# Design review: a nanobody against arsenate reductase

Target, arsenate reductase from Pseudomonadota: MSLTIYHNPKCSKSRATLAIIREAGIEPTIVEYLNTPLTVAEIKRLLMESELSPFDAIRKEVDVYQQYIANQTLTDDEIIELIATYPALLNRPFVSGPKGAKLCRPPELVKALL

Starting nanobody: QVQLQESGGGLVQAGSSLRLACAATGSIFSTYDMGWYRQAPGKQRGMVAIITIDGRTIYADSVKGRFTISRDNAKNTVYLQMNSLKPEDTATYYCHAKLPLPKDDSKPQPNYWGQGTQVTVSS

Co-folded model of the target and the binder:
């Protein structure tokens, strides 16, 4: 079974999700998306497989949200372009695998992918 | 401390072109992500285009293929070339500069707005 976790090691929920995966005996591929930003195509795939709108997948507490997204109406494609350009916008952690993808907030949601 | 001055607005017929310019003074221009925003009466200010320090561009869907953002770091200027103008493009256009953050964005960074330049497109 191959899983990918889109990981931020400074995020407690991201660390907890990784721990649940490893406790299940799986070593996932770890993508530190802040260092290796996702492409537009990768973001679209993750959102489709997670059944999330782009707006529901962004962090609303970060400066780039306030600067580029708050107080205006954007299309889904515009938000996706902003995530690809400013990866701090992406909420975390996403996990993808053969059973689909999920934004694992809370971390226990990853169990559906195991 | 960045000061931004827009120019190039005016009244034009639908189908015409205009080029906006935004001259920056103060801090090092080349370290800022630059953008154009617009606001029509009764509407929120909305993104038109962004150009990053490394030249990556983002466009609002409504202007893709018609508008082009560019920057000239030697002249401390950002431009918006607006082709095939429509009455719906009528707005005050604002230049924006923002100091980009490190990848792990935890702190607010300075940003600056120009005073705006009016673009009016008649049918």
């Amino acid at each position: 079974m191959s899983l990918t976790i889109y990981h931020n090691p400074k995020c407690s929920k991201s660390r907890a999700t990784l721990a649940i995966i490893r406790e299940a005996g799986i070593e996932p591929t770890i993508v530190e998306y802040l260092n290796t930003p996702l492409t537009v195509a990768e973001i679209k795939r993750l959102l489709m497989e997670s059944e999330l709108s782009p707006f529901d997948a962004i962090r609303k507490e970060v400066d780039v949200y306030q600067q580029y997204i708050a107080n205006q109406t954007l299309t889904d494609d515009e938000i996706i372009e902003l995530i690809a350009t400013y990866p701090a916008l992406l909420n975390r952690p996403f996990v993808s695998g053969p059973k689909g993808a999920k934004l694992c907030r809370p971390p226990e949601l990853v169990k559906a992918l195991l | 401390q960045v000061q931004l001055q827009e120019s190039g607005g005016g009244l034009v017929q639908a189908g015409s072109s205009l080029r906006l310019a935004c001259a920056a003074t103060g801090s090092i221009f080349s370290t800022y992500d630059m953008g154009w925003y617009r606001q029509a009466p009764g509407k929120q200010r909305g993104m038109v285009a962004i150009i990053t320090i490394d030249g990556r561009t983002i466009y609002a869907d409504s202007v893709k293929g018609r508008f082009t953002i560019s920057r000239d770091n030697a002249k401390n200027t950002v431009y918006l070339q607006m082709n095939s103008l429509k009455p719906e493009d009528t707005a005050t256009y604002y230049c924006h500069a923002k100091l980009p953050l490190p990848k792990d964005d935890s702190k607010p960074q300075p940003n600056y707005w120009g005073q705006g330049t009016q673009v009016t497109v008649s049918s």

The site spans target helices bearing Asp63, Gln67 and Tyr68 and the stretch from Asp77 to Thr85, together with neighboring loops. In the starting binder, Asp33 of CDR1 hydrogen-bonds to target Tyr86, while Ile50, Arg56 and Ile58 of CDR2 cover target Tyr68, Glu81, Leu82 and Thr85. In CDR3, His96 hydrogen-bonds to target Gln67 and Lys98 forms a salt bridge with target Asp63. Framework residues Gln44, Met47 and Asp61 meet target Asn71, Gln72, Thr75 and Glu78.

Residues are numbered sequentially along each chain, with no antibody scheme. All structures and binding outcomes here come from computation, not measurement. Each candidate is made from, and compared with, the best design so far, called the parent.

1. With p.Leu101Phe in CDR3, predicted affinity decreases sharply. Leucine only grazes target Asp63, whereas phenylalanine rests against Asp63 and Val64. Elsewhere, binder Gln44 loses its hydrogen bond to the target Asn71 backbone and binder His96 its packing against Gln67, suggesting that accommodating the ring disturbs the wider fit. Leu101 stays.

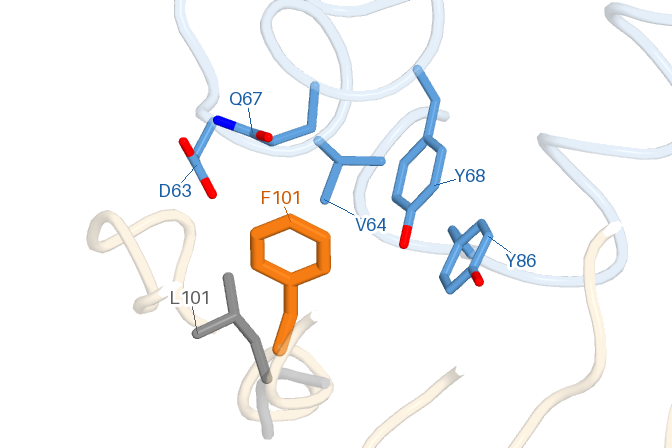
The p.Leu101Phe edit, with the old side chain in gray, the new one in orange, and target residues including Asp63 and Val64 in blue. In every panel, a dashed line is a polar contact in that particular model; the description keeps to bonds found in a majority of the models.

2. The CDR3 edit p.Asp105Glu is predicted to boost binding and is carried forward. Aspartate lies against target Ala88, while the longer glutamate keeps the charge but has no steady partner. Neighboring binder Ser106 now meets target Val62, so the benefit may come from how the loop settles.

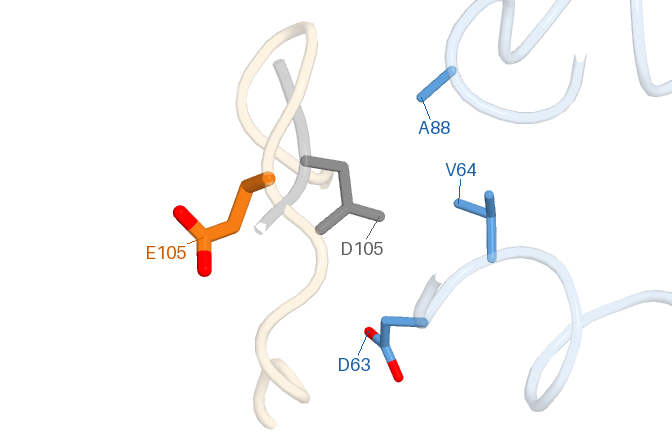
The p.Asp105Glu edit with target Asp63, Val64 and Ala88.

3. The candidate carrying p.Asn111Gln in CDR3 is predicted to bind much more weakly and is dropped. The longer amide turns a marginal contact with target Gln67 into a hydrogen bond. However, binder Arg56 trades its hydrogen bond to target Thr85 for one to the Ala84 backbone, and binder Lys103 leaves target Leu34. These shifts may outweigh the local gain.

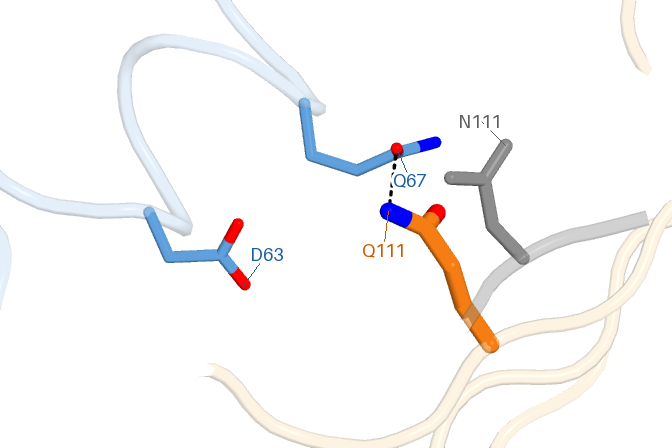
Target Asp63 and Gln67 beside p.Asn111Gln.

4. After p.Gln109Leu in CDR3, predicted affinity is essentially unchanged, and the parent stands. Both the polar and the hydrophobic residue merely brush target Asp63. Binder Leu101, Lys103 and Ser106 lose their packing against target Asp63, Leu34 and Val62, respectively, at little apparent net cost.

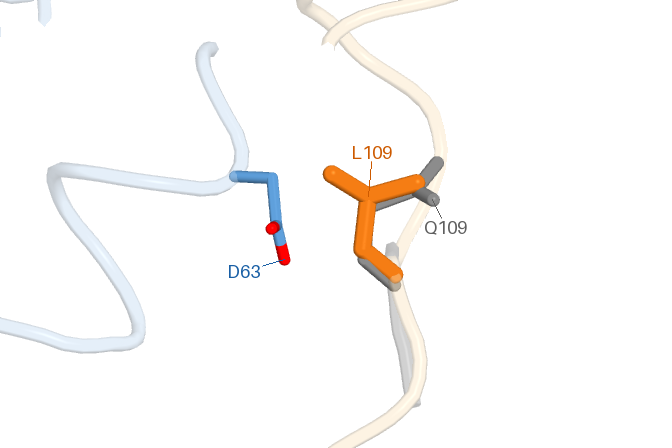
The p.Gln109Leu edit with target Asp63.

5. The modelled interaction gets stronger with p.Ser106Tyr in CDR3, and this candidate becomes the parent. Tyrosine keeps serine's contact with target Val62, extends along Glu61 and hydrogen-bonds to Arg59. Binder Glu105 gains a salt bridge with target Arg59, packing against Val62 and a backbone-to-backbone hydrogen bond with Asp63, although binder Lys103 leaves target Leu34. A broad ring with a polar tip plausibly helps seat CDR3 against this charged target loop.

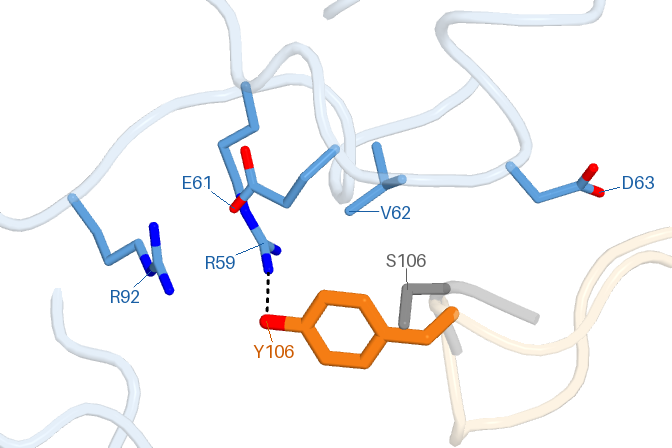
The p.Ser106Tyr edit with target Arg59, Glu61, Val62, Asp63 and Arg92.

6. Introducing p.Leu101Tyr in CDR3 is predicted to diminish binding greatly, so leucine is retained. Leu101 has no persistent target contact in this parent, and the tyrosine variant cannot be placed reliably on the target. Contacts offer no explanation, but together with phenylalanine the result suggests that aromatic bulk fits poorly here.

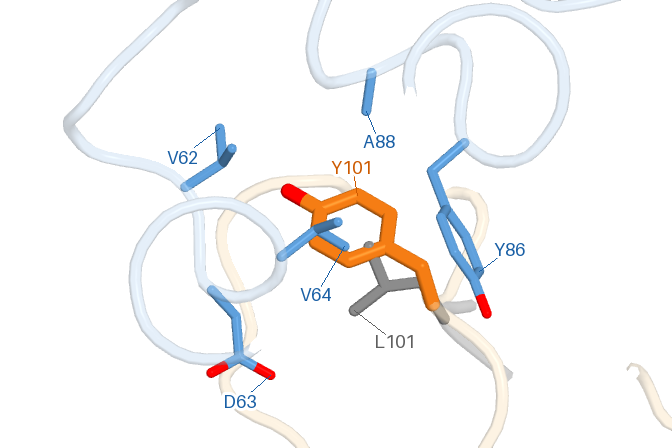
Target Val62, Asp63, Val64, Tyr86 and Ala88 around p.Leu101Tyr.

7. Predicted affinity decreases steeply with p.His96Leu in CDR3, and the edit is discarded. Histidine both hydrogen-bonds to target Gln67 and lies against it, while the leucine variant yields no dependable model of the complex. Leucine lacks the ring's flat shape and polarity, either of which may matter.

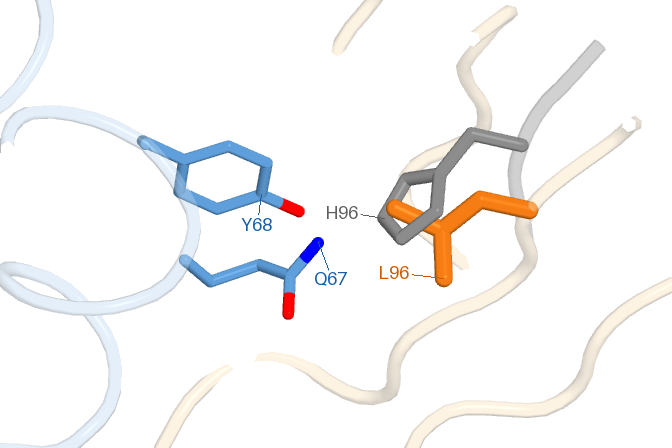
The p.His96Leu edit with target Gln67 and Tyr68.

8. The CDR3 reversion p.Glu105Asp makes the modelled interaction weaker, so Glu105 stays. The salt bridge to target Arg59, the packing against Val62 and the backbone hydrogen bond with Asp63 give way to a faint touch on Asp63. Binder Lys103 regains target Leu34 and binder Tyr106 leans on Arg59, but binder Met47 leaves target Glu78. Glutamate is favored with either serine or tyrosine next door, which points to side-chain length, since the charge is the same.

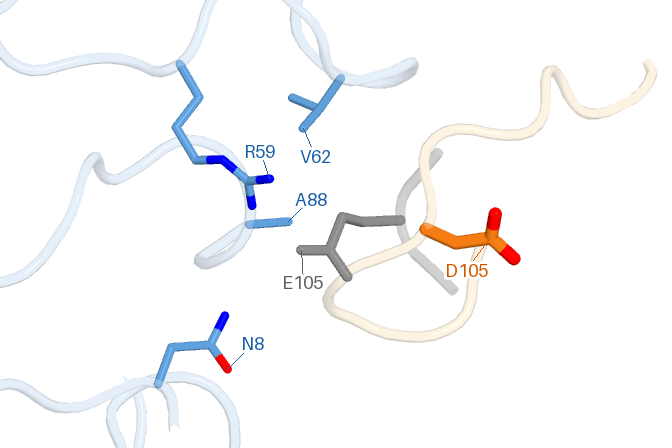
The p.Glu105Asp edit with target Asn8, Arg59, Val62 and Ala88.

9. With p.Asn111Ile in CDR3, the nanobody is predicted to bind far more weakly, and the parent is kept. Isoleucine presses against target Gln67, which asparagine only skims, while binder His96 and Lys98 lose their contacts with it. Framework Tyr37 picks up target Tyr68 and Gln72. Both replacements at 111 engage Gln67 more closely and rearrange other contacts, so a compact residue seems to fit better.

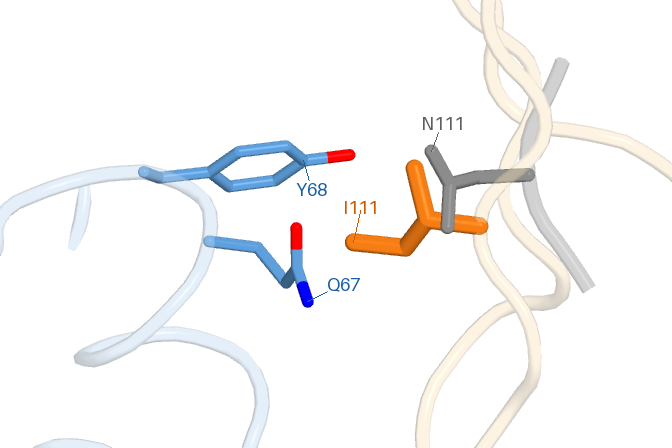
Target Gln67 and Tyr68 beside p.Asn111Ile.

10. In CDR1, p.Asp33Met causes a large decrease in predicted affinity and is not retained. Aspartate hydrogen-bonds to target Tyr86, a role for which the long, nonpolar methionine is poorly equipped. That loss is a plausible cause, though the variant's placement is too uncertain to show what replaces it.

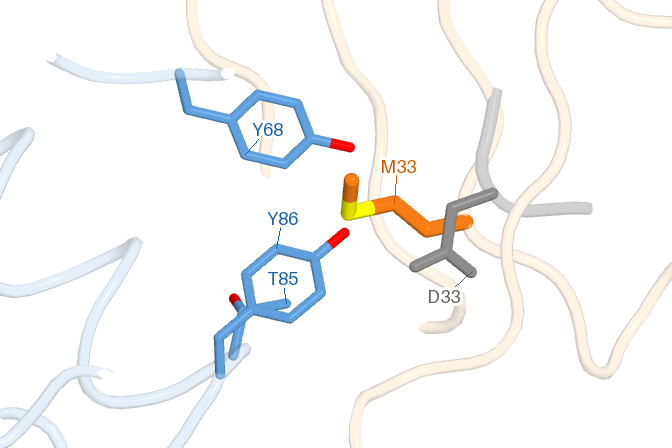
The p.Asp33Met edit with target Tyr68, Thr85 and Tyr86.

11. The modelled interaction gets much weaker with p.Lys107Asp in CDR3, so lysine remains. Neither residue makes more than glancing contact with target Asp63. Binder Tyr106 gains packing against target Arg59, but binder Arg56 and Glu105 lose theirs against Thr85 and Val62. Reversing the charge near an acidic surface may cause repulsion or reshape the loop; direct contacts do not settle it.

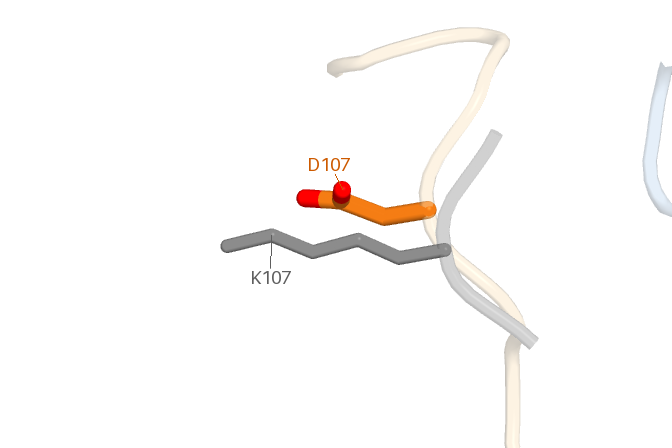
The p.Lys107Asp edit, with no target residue near enough to draw.

12. The CDR3 edit p.Lys98Met is predicted to diminish binding severely and is set aside. Methionine keeps lysine's contact with target Tyr68 but loses the Asp63 salt bridge and the packing against Gln67. Binder His96 shifts from target Gln67 to Tyr68, which framework Tyr37 also meets, and binder Glu105 leaves target Val62 and bonds to Asn8. One reading is that a long side chain is costly here without a charge pair to compensate.

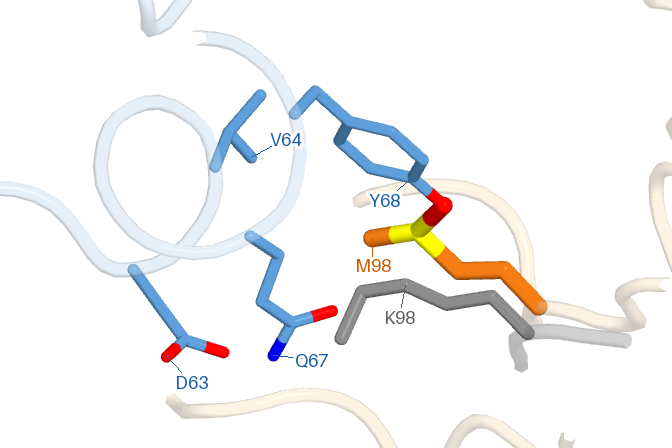
Target Asp63, Val64, Gln67 and Tyr68 around p.Lys98Met.

13. With p.Ile58Leu in CDR2, predicted affinity decreases, and isoleucine stays. Leucine still covers target Leu82 and Thr85 but gives up Glu81, which forms a salt bridge with binder Lys64. Binder Met47 also loses target Glu78. As the two side chains are isomers, isoleucine's branching probably matches this helix face better.

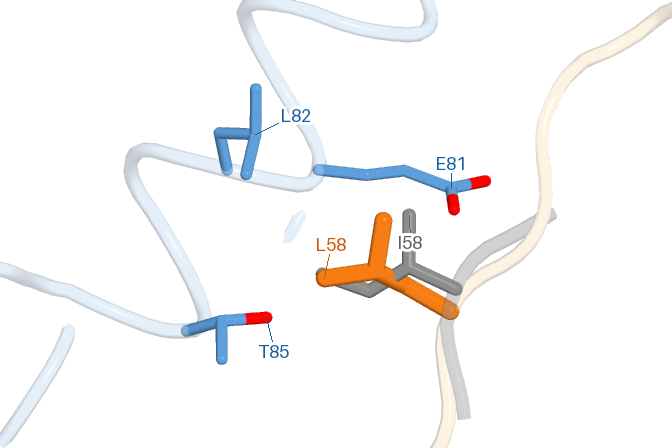
The p.Ile58Leu edit with target Glu81, Leu82 and Thr85.

14. The candidate with p.Gln109Asn in CDR3 is predicted to bind much more weakly and goes no further. In this parent, the backbone of Gln109 hydrogen-bonds to target Asp63; with asparagine, no trustworthy binding arrangement emerges. Since leucine is tolerated in an earlier parent, an effect on loop conformation seems likelier than a need for glutamine's amide.

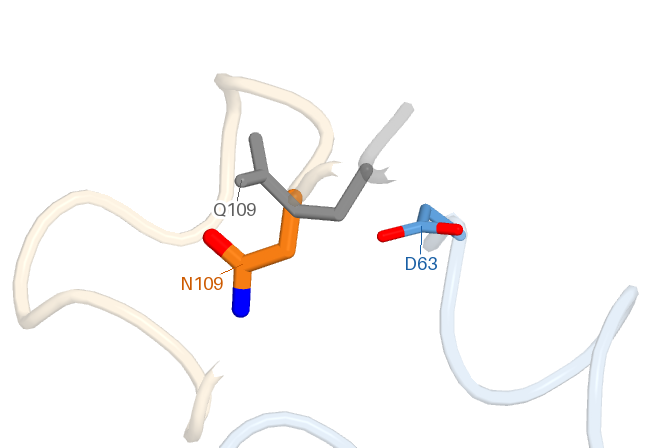
Target Asp63 beside p.Gln109Asn.

15. Predicted affinity increases with p.Lys98Gly in CDR3, making this candidate the parent. Glycine gives up the salt bridge to target Asp63 and scarcely reaches Gln67 or Tyr68. Binder His96 exchanges its contacts with target Gln67 for packing against Tyr68, the binder Gln109 backbone gains a hydrogen bond to Gln67, and binder Gln44 loses its bond to Asn71. Methionine also removes the salt bridge, so the difference may lie in the room or backbone freedom that glycine provides. The His96 hydrogen bond is evidently dispensable in this setting.

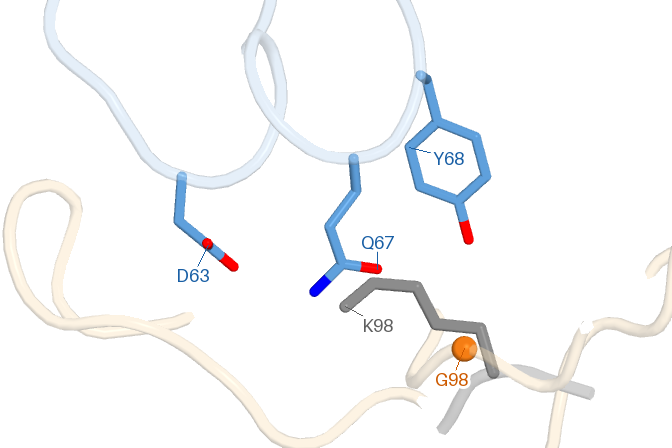
The p.Lys98Gly edit with target Asp63, Gln67 and Tyr68.

16. The CDR1 edit p.Asp33Asn makes the modelled interaction far weaker, so Asp33 is kept. Aspartate hydrogen-bonds to target Tyr86 and rests against it, whereas asparagine only grazes Thr85 and Tyr86. Binder Ile50 loses its packing against target Tyr68, and binder Arg56 against Ala84 and Thr85. New contacts from binder Leu101 to target Pro87 and binder Glu105 to target Asn8 do not compensate. Taken with methionine, this near match in size suggests that the carboxylate itself matters.

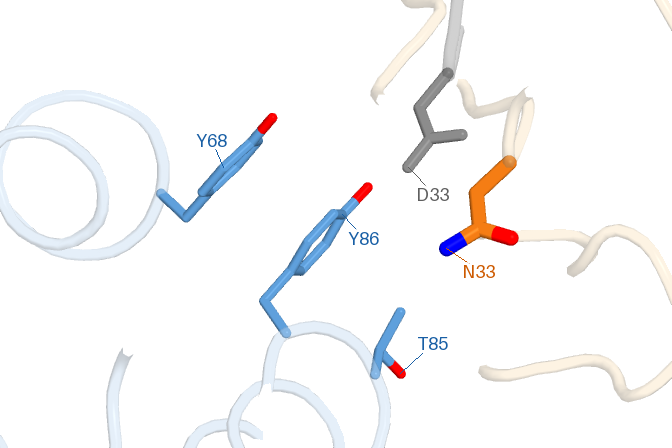
Target Tyr68, Thr85 and Tyr86 around p.Asp33Asn.

17. With p.Tyr106Asn in CDR3, predicted affinity stays about level, and the parent is retained. Tyrosine makes only slight contact with target Glu61 in this parent, while asparagine hydrogen-bonds to Arg59. With binder Gly98 present, a smaller polar residue appears to serve as well as the ring.

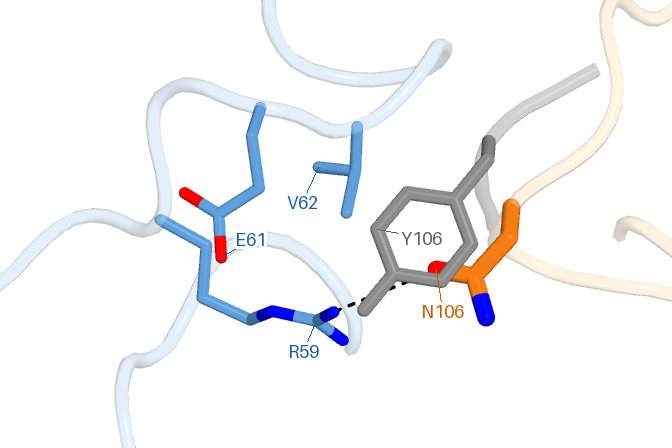
The p.Tyr106Asn edit with target Arg59, Glu61 and Val62.

The best design overall carries p.Lys98Gly/p.Asp105Glu/p.Ser106Tyr. It is predicted to bind far more tightly than the starting nanobody, and its interface is modelled with confidence.

Final sequence: QVQLQESGGGLVQAGSSLRLACAATGSIFSTYDMGWYRQAPGKQRGMVAIITIDGRTIYADSVKGRFTISRDNAKNTVYLQMNSLKPEDTATYYCHAGLPLPKDEYKPQPNYWGQGTQVTVSS

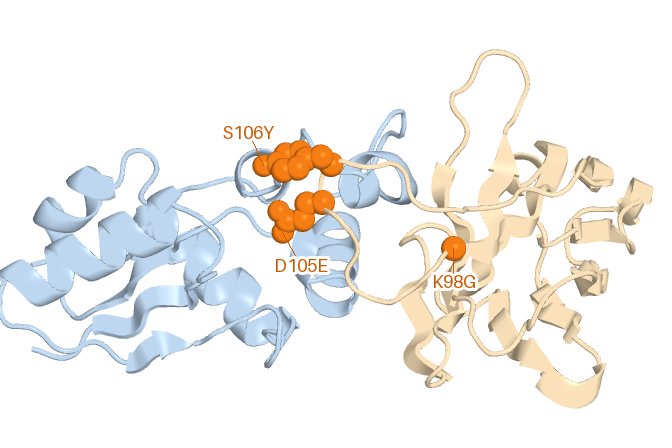
The whole final complex, with the target in pale blue, the binder in pale orange and side chains that differ from the start as orange spheres.

The predictions favor a binder that holds target Tyr86 with aspartate at 33 and covers target Glu81, Leu82 and Thr85 with isoleucine at 58. Around these, binder Ile50 and His96 rest against target Tyr68, binder Arg56 pairs with Glu81 and bonds to Thr85, and framework Gln44, Met47 and Asp61 meet the target between Asn71 and Glu78. Of these surrounding positions only 96 is tested, and it prefers histidine to leucine.

Elsewhere in CDR3, the predictions favor glutamate at 105 to reach target Arg59, tyrosine or asparagine at 106, and glycine at 98, which may let the backbone at 109 bond to both target Asp63 and Gln67. They disfavor aromatic rings at 101, aspartate at 107, methionine at 98, asparagine at 109, bulkier residues at 111 and loss of the carboxylate at 33. An added local contact can accompany lower predicted affinity on this target, so each edit is best judged across the whole interface.